# Mutations in an antibody Fv against an ArsR family regulator

The target is a bacterial DNA-binding transcriptional regulator of the ArsR family.

Target sequence: MTSSEERAGQDAEARADAFFHALADRTRRDILRRVLAGEHSVSTLAERYDMSFAAVQKHVAVLERAGLLTKRRVGRQALATGDVEAVRSMSAMLTELEGIWRGRVARMDDLLAEPSGPAAITEETTTAAPTTEKD

Starting Fv, with VH and VL each numbered sequentially: VH: QVQLVQSGAEVKKPGASVKVSCKGSGYTFTDYFMHWVRQAPGQRLEWIGEILPGEGGAKYNQKFKGRVTLTVDISASTAYMELSSLRSEDTAVYYCARGMNKIEPGQIDIWGQGTLVTVSS VL: DVVMTQSPLSLPVTPGEPASISCRSSQSLLDSNGDTFFNWYLQKPGQSPQLLIYGASNRASGVPDRFSGSGSGTDFTLKISRVEAEDVGVYYCMQDLLIPDTFGQGTKVEIK

Structure prediction before any mutation:
């Protein structure tokens, strides 16, 4: 394994850690939902919470550092907007984990589908092999 | 150079209102929250509320429910706190103070000189 | 509201000697990011408060290194390694995690 491959693996783990850390908080998940649905300033986000502007700003900063939202300036305000590509990237990480399990299930289906002779297949009326898709 | 300069002392009767001004200079006014804090004689500091200039969004201590209004005039770099239905218990020094609204922690770092409001019955 | 409780409320000191002030919060001030929303202020006689320590342990700009803050969660301490005459005044702890922001009762430090 080369140094480039080790560094790329470490960078991917660091990114995953940032994503899961950012979403391991109820308030940050609620903020992300709101900024995916529309643009918000810190002031409009803070109206929903009993915490200080400073505490809300810290949550927004964690989401921004994780790449889950971006800010753009409109006049004197900075409006936060959710980053759908970051959300898709996170979904892809979870799908990869599920794919490991699906690969295991697919190998089991192959073993069970191996022919053992015509007699082994006669247990039927209507044979419906499960349809399992592997990503 | 970073300064918060408040309006002068006021003497009021119970039931009146007071509006204290706080002019910021030496920094970008809309980059910082403005807090208001008071201190009655011999008592602890008491937070009144905070406002984000630029939007006018404010949060208030529920103790002052319905009696306090925070506003700003961005063109004058000035924040205002209005307290209505004054009581003798509202006699205090009223401070404005700025807090960070950037990615770094938003602690209160610079305070105005204070404005004494005396409510005599 | 988060209750902030300081101890002691009065602290006579001898110049050159150390001093220590405690503050307890009624709930944790540590957020899920690992940040602590706890600060120390000094109000010298006749002056506005000034920031000494933010985030429990970080000295504000221009604050001498004889001041140090420690603690996390609910228990916090301010230490002055060698008290100087200019250090007299009232010290306040403060939390800024939840509204309303709340302050401790104050600790009056004075030269005996």
């Amino acid at each position: 394994m080369t140094s480039s491959e080790e560094r790329a693996g470490q960078d991917a783990e660091a990114r995953a850690d940032a994503f899961f850390h950012a979403l391991a908080d109820r308030t940050r998940r609620d903020i992300l939902r709101r900024v995916l649905a529309g643009e918000h300033s810190v002031s409009t986000l803070a109206e929903r919470y009993d915490m200080s502007f400073a505490a809300v700003q810290k949550h927004v900063a964690v989401l921004e550092r994780a790449g889950l939202l971006t800010k753009r300036r409109v006049g004197r305000q900075a409006l936060a907007t959710g980053d759908v590509e970051a959300v898709r990237s996170m979904s892809a990480m979870l799908t990869e984990l599920e794919g490991i399990w699906r690969g295991r299930v697919a190998r089991m289906d192959d073993l069970l589908a191996e022919p053992s002779g015509p007699a082994a297949i006669t247990e039927e009326t209507t044979t419906a092999a499960p349809t399992t898709e592997k990503d | 150079q970073v300064q918060l300069v408040q309006s002068g002392a006021e003497v009021k009767k119970p039931g009146a209102s007071v509006k204290v001004s706080c002019k910021g200079s030496g920094y970008t006014f809309t980059d910082y929250f403005m807090h208001w804090v008071r201190q009655a004689p011999g008592q602890r500091l008491e937070w009144i509320g905070e406002i984000l200039p630029g939007e006018g969004g404010a949060k208030y201590n529920q103790k002052f429910k319905g009696r306090v209004t925070l506003t700003v005039d961005i063109s004058a770099s000035t924040a205002y706190m209005e307290l209505s239905s004054l009581r003798s218990e509202d006699t205090a020094v009223y401070y404005c103070a700025r807090g960070m609204n950037k990615i770094e922690p938003g602690q209160i770092d610079i305070w105005g000189q204070g404005t004494l409001v005396t409510v005599s019955s | 509201d988060v209750v902030m409780t300081q101890s002691p409320l009065s602290l006579p000191v001898t110049p050159g000697e150390p001093a220590s002030i405690s503050c307890r919060s009624s709930q944790s001030l540590l957020d899920s990011n690992g940040d602590t929303f706890f600060n120390w202020y000094l109000q010298k006689p006749g002056q506005s408060p000034q920031l000494l320590i933010y985030g429990a342990s970080n000295r504000a700009s221009g604050v001498p290194d004889r001041f140090s803050g420690s603690g996390s969660g609910t228990d916090f301490t301010l230490k002055i390694s060698r008290v100087e005459a200019e250090d007299v005044g009232v010290y306040y702890c403060m939390q800024d995690l939840l509204i309303p922001d709340t302050f401790g009762q104050g600790t009056k430090v004075e030269i005996k």

All structures and binding effects described here are predicted by computation; none is measured in a laboratory.

## VL N33M and VL L97F

Q: In CDR-L1, VL N33 hydrogen-bonds to target R28 and rests against V62. In CDR-L3, VL L97 pairs its backbone with that of target S52. Are N33M and L97F together likely to reinforce the interaction?

A: No, they are predicted to undermine it, so the starting design remains the reference. The mutant cannot be placed reliably on the target. Methionine would forfeit the bond to R28, but either mutation could be responsible.

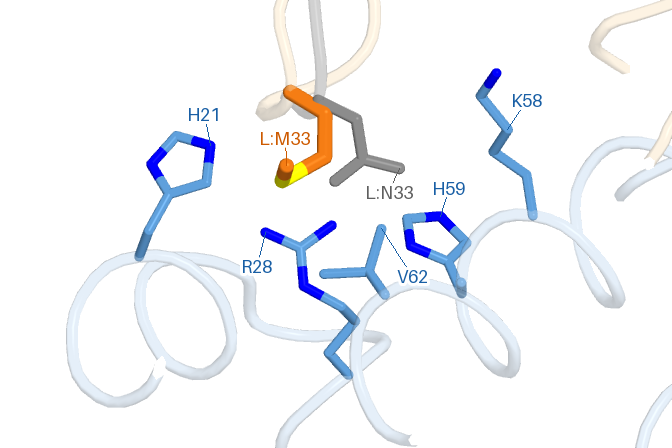
VL N33M, with the old side chain in gray, the new one in orange, and target H21, R28, K58, H59 and V62 in blue. In every panel, a dashed line is a polar contact in that particular model; some don't hold up in repeat predictions, and the text doesn't count them.

## VL S32W

Q: VL S32, in CDR-L1, hydrogen-bonds to target D25 and R28. Is the binder improved by S32W?

A: It appears not; predicted binding worsens. No dependable bound structure emerges, though a bulky indole plausibly fits poorly where a small hydroxyl serves two charged partners.

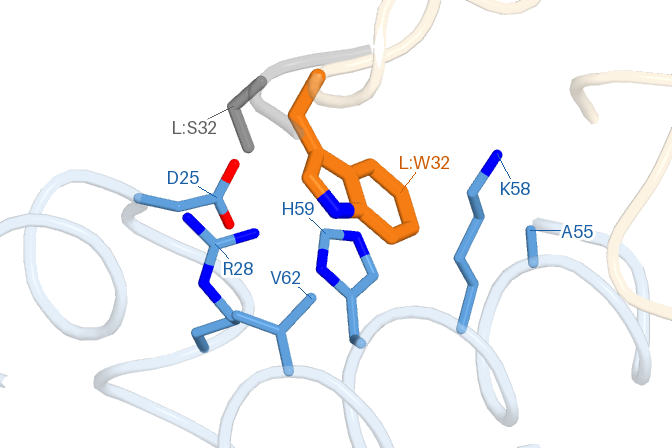
VL S32W beside target residues including D25 and R28.

## VL N33D

Q: The reference still has VL N33 against target R28 and V62. How would N33D change engagement with the target?

A: It strengthens modelled engagement, and this mutant becomes the reference. VL D33 forms salt bridges with target R28 and K58 and a hydrogen bond with H21, while VL D31 also gains a bridge to target K58. Placing an acid between two basic residues probably outweighs the losses, which include the backbone hydrogen bonds from VH N101 and K102 to target Q57.

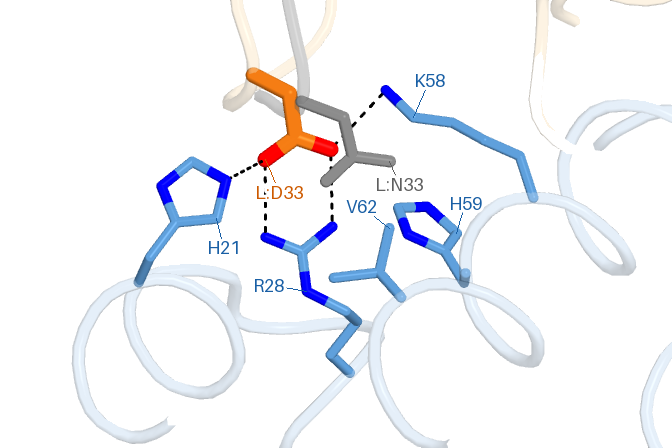
VL N33D among target H21, R28, K58, H59 and V62.

## VH E50V and VL D33R

Q: VH E50, in CDR-H2, lies against target F53 and hydrogen-bonds to its backbone, while VL D33 bridges target R28 and K58. Is the mutant with E50V and D33R better, worse or tied?

A: Far worse, by prediction, and its position on the target is too uncertain to interpret. Valine cannot make the side-chain hydrogen bond, and arginine would face two positive charges. Both may hurt, but their effects cannot be separated here.

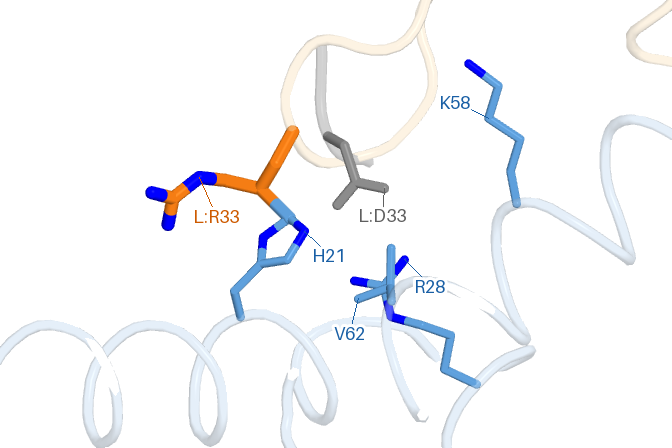
VL D33R with target H21, R28, K58 and V62.

## VH I103Q

Q: VH I103, in CDR-H3, touches target A61 and R65. If I103Q were the only difference from the reference, would binding remain the same?

A: Yes, it is expected to stay about the same, and the reference keeps isoleucine. Glutamine makes no lasting contact with the target, which suggests that the original packing contributes little.

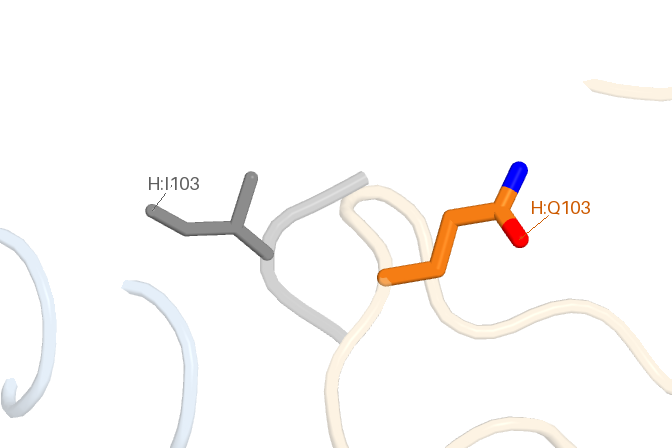
VH I103Q, with the old binder laid onto the new pose and no target residue near enough to draw.

## VH I51W

Q: VH I51, in CDR-H2, only grazes target F53. Is there any binding penalty from I51W?

A: Yes, a penalty is predicted. Tryptophan also just brushes F53, so the contacts do not explain it. The larger ring may disturb the loop around it.

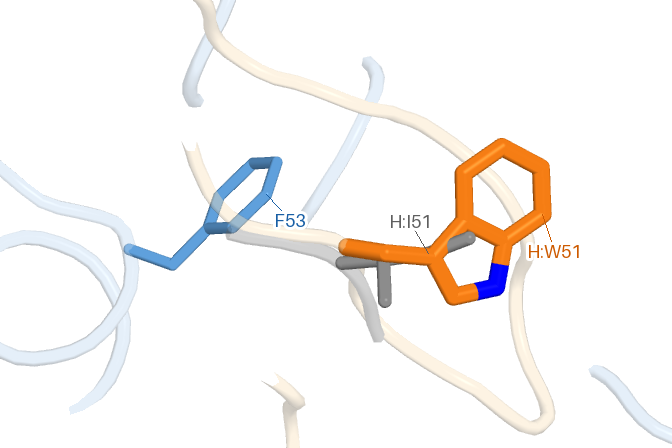
VH I51W near target F53.

## VH G54Y and VL D31E

Q: VH G54, in CDR-H2, scarcely reaches target R76, and VL D31, in CDR-L1, forms a salt bridge with target K58. Are G54Y and D31E likely to reinforce the interaction?

A: No, the computed interaction weakens. The tyrosine lies against target R73, R76 and Q77, hydrogen-bonding to R73 and the Q77 backbone, and VL S32 gains a bond to target R28. However, VL E31 trades the salt bridge for a hydrogen bond to target H59 and approaches the like-charged D25. That cost may exceed the gains, although neither mutation is tested alone.

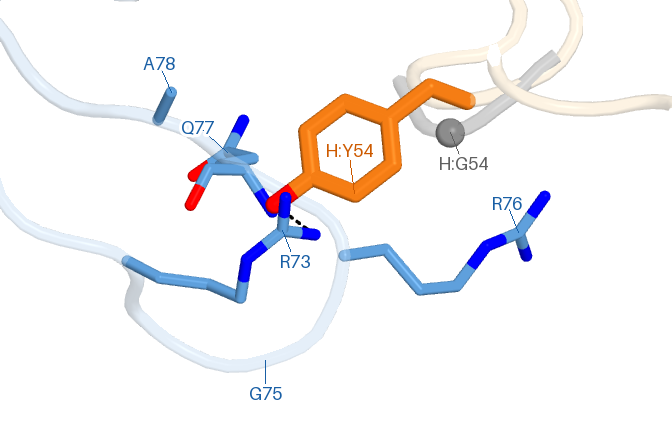
VH G54Y beside target R73, G75, R76, Q77 and A78.

## VH M100S

Q: VH M100, in CDR-H3, has no persistent contact with the target. Does M100S improve the binder?

A: It appears so; predicted binding improves, and M100S joins VL N33D in the reference. Serine has no stable target contact either, leaving the gain unexplained by contacts. A smaller, polar residue might help the loop settle.

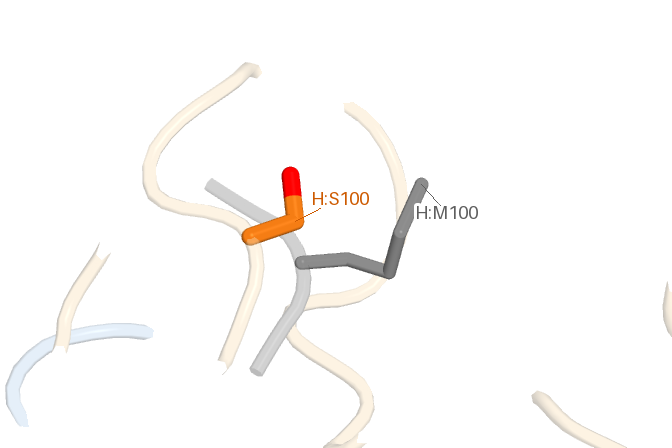
VH M100S, with no target residue close enough to show.

## VL D31Q

Q: VL D31 pairs its charge with target K58. How would D31Q alter engagement?

A: It weakens engagement in the model. Glutamine hydrogen-bonds to target H59 instead, and VL D33 loses both salt bridges and its bond to target H21. VH P105 and VL D35 gain packing against target K58, evidently too little to compensate. Both glutamate and glutamine turn to H59, suggesting that this position needs aspartate's short reach as well as its charge.

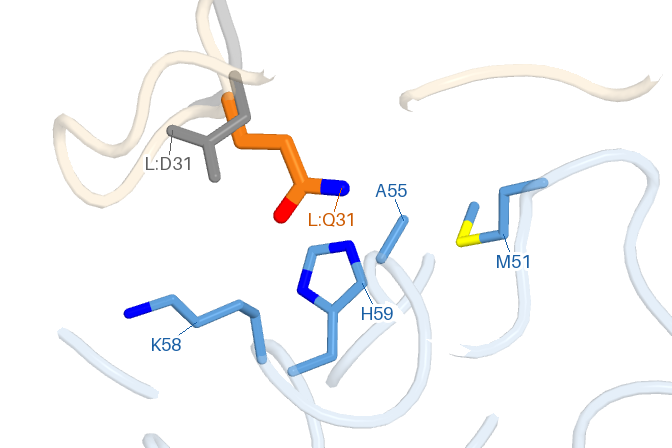
VL D31Q with target M51, A55, K58 and H59.

## VH F33I and VL D96E

Q: VH F33, in CDR-H1, sits against target F53, A54 and Q57. VL D96, in CDR-L3, hydrogen-bonds through its backbone to target S52. Which tag fits the mutant with F33I and D96E: better, worse or tie?

A: Better, as predicted, and both mutations enter the reference. Each new residue keeps the same partners, while VH E55 loses its packing against target Q77, so the contacts offer no clear reason. Isoleucine may fit the patch more comfortably, but the credit belongs to the pair.

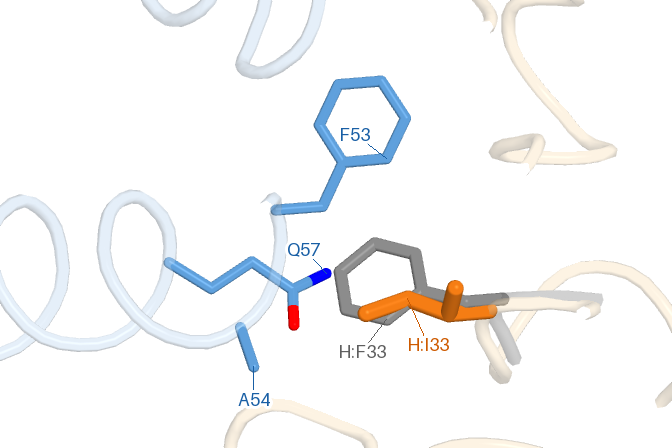
VH F33I against target F53, A54 and Q57.

## VH G57I

Q: VH G57, in CDR-H2, lightly brushes target S43 and F53. With G57I as the only difference from the reference, would binding remain the same?

A: No, it is predicted to fall sharply. Isoleucine presses against target S43 and E47. Although some contacts appear elsewhere, VH I33, L52 and E55 lose packing against target A54, V42 and S41, respectively. A side chain here probably wedges neighboring parts of the interface apart, or the loop may need glycine's flexibility.

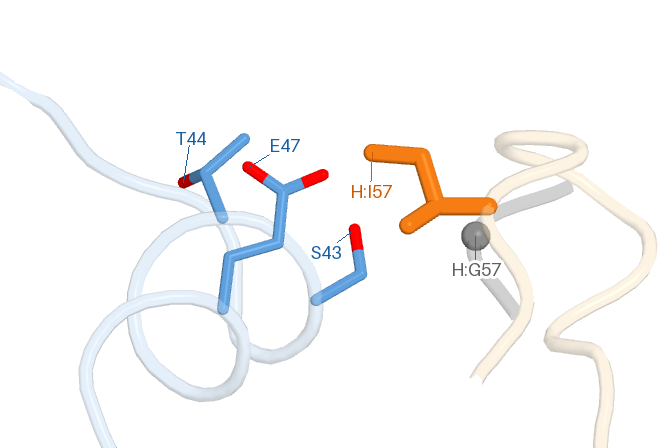
VH G57I beside target S43, T44 and E47.

## VH K102L

Q: VH K102, in CDR-H3, makes only marginal contact with target Q57. Does K102L carry any binding penalty?

A: Yes, computed binding is weaker. The leucine backbone hydrogen-bonds to target Q57 and VH S100 meets target A54, but VH E55 loses a hydrogen bond to target S43. The mutation may shift the Fv at the expense of a more useful contact.

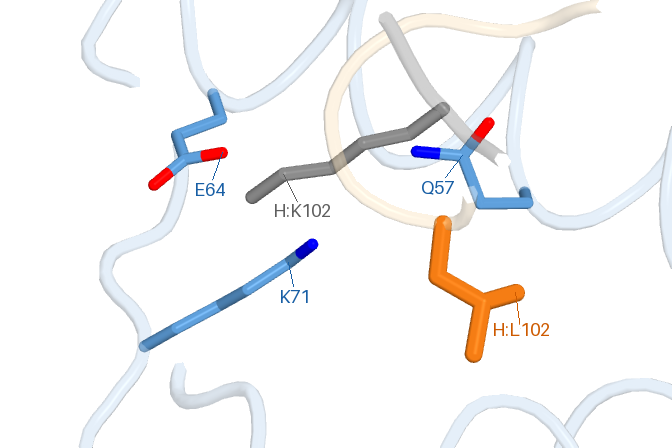
VH K102L with target Q57, E64 and K71.

## VH G57N and VL D33N

Q: VH G57 skims target S43 and F53, while VL D33 engages target H21, R28 and K58. Is the interaction likely to be reinforced by G57N with D33N?

A: No, it is predicted to be severely undermined. VH N57 hydrogen-bonds to target S43 and E47. VL N33 rests against target H21 and V62 without salt bridges, and the bridge from VL D31 to target K58 disappears too. Undoing the favorable N33D likely explains part of the drop, and replacing the glycine may add to it.

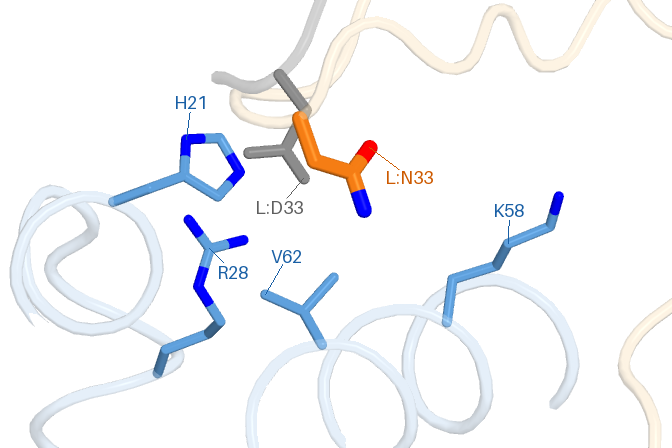
VL D33N among target H21, R28, K58 and V62.

## VL D33K

Q: VL D33 holds salt bridges to target R28 and K58. Is the binder improved by D33K alone?

A: It appears not; modelled binding worsens greatly. Lysine finds no stable partner, VL D31 loses its bridge to target K58, and VH E55 loses contacts with target S41 and S43. New packing elsewhere does not make up for this. Repulsion from the basic patch is the likely cause, consistent with the mutant containing VL D33R.

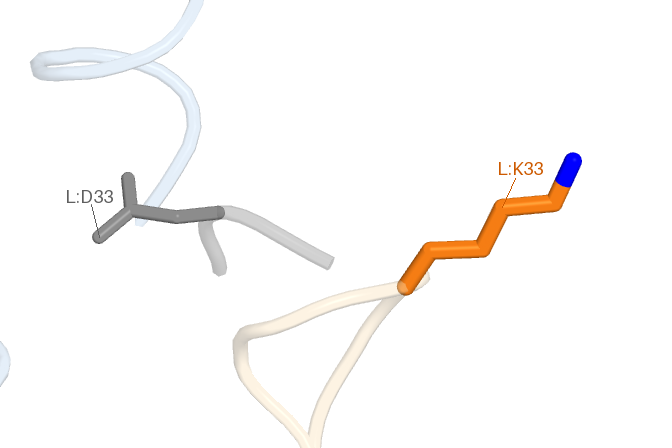
VL D33K, with the old binder overlaid on the new pose and no target residue within drawing distance.

## VH K59W

Q: VH K59, in CDR-H2, hydrogen-bonds to the backbone of target A46, Y49 and M51 and lies against A46 and F53. How would K59W change engagement?

A: It greatly weakens predicted engagement. Tryptophan keeps the packing but none of those hydrogen bonds. Lysine's ammonium group can donate to a cluster of backbone carbonyls, a role an indole probably cannot fill.

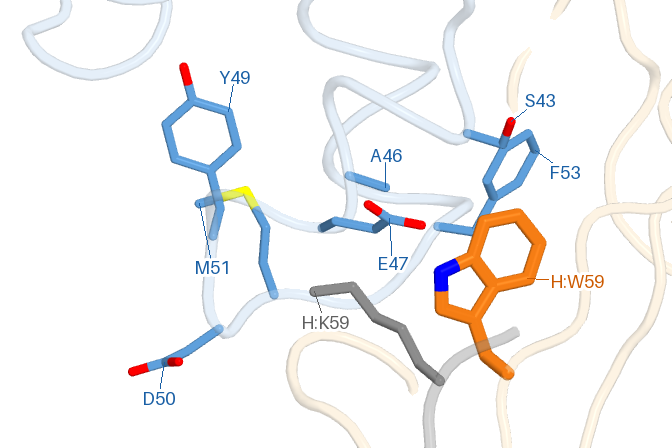
VH K59W with target residues including A46, Y49, M51 and F53.

## The final design and what this target wants

The best design of the series carries VH F33I, VH M100S, VL N33D and VL D96E. It is predicted to bind far better than the start, with moderate confidence in the modelled interface.

Final Fv: VH: QVQLVQSGAEVKKPGASVKVSCKGSGYTFTDYIMHWVRQAPGQRLEWIGEILPGEGGAKYNQKFKGRVTLTVDISASTAYMELSSLRSEDTAVYYCARGSNKIEPGQIDIWGQGTLVTVSS VL: DVVMTQSPLSLPVTPGEPASISCRSSQSLLDSDGDTFFNWYLQKPGQSPQLLIYGASNRASGVPDRFSGSGSGTDFTLKISRVEAEDVGVYYCMQELLIPDTFGQGTKVEIK

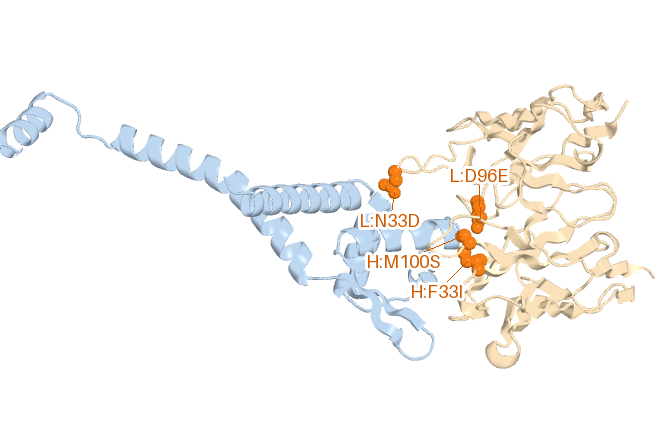
The whole final complex, with the target in pale blue, the binder in pale orange and side chains that differ from the start as orange spheres.

The predictions favor an acidic CDR-L1 facing target R28 and K58. Aspartate at VL 33 reaches both, VL D31 and D35 add bridges to K58, and the small VL S32 hydrogen-bonds to target D25.

They also favor polar groups that meet the target's backbone: VH K59 at target A46, Y49 and M51, and probably VH E50 at target F53. Around these, hydrophobic VH I33 and L52 cover target F53, VH E55 bonds to target S41 and S43, and the CDR-L3 backbone holds target D50 and S52. Glycine is preferred at VH 57, and serine over methionine at VH 100. VH I33 and VL E96 are supported only as a pair.

The predictions disfavor a neutral or positive residue at VL 33, a longer side chain at VL 31, tryptophan at VL 32, VH 51 or VH 59, and leucine at VH 102. Added contacts do not appear to pay when they come at the cost of the established salt bridges and hydrogen bonds.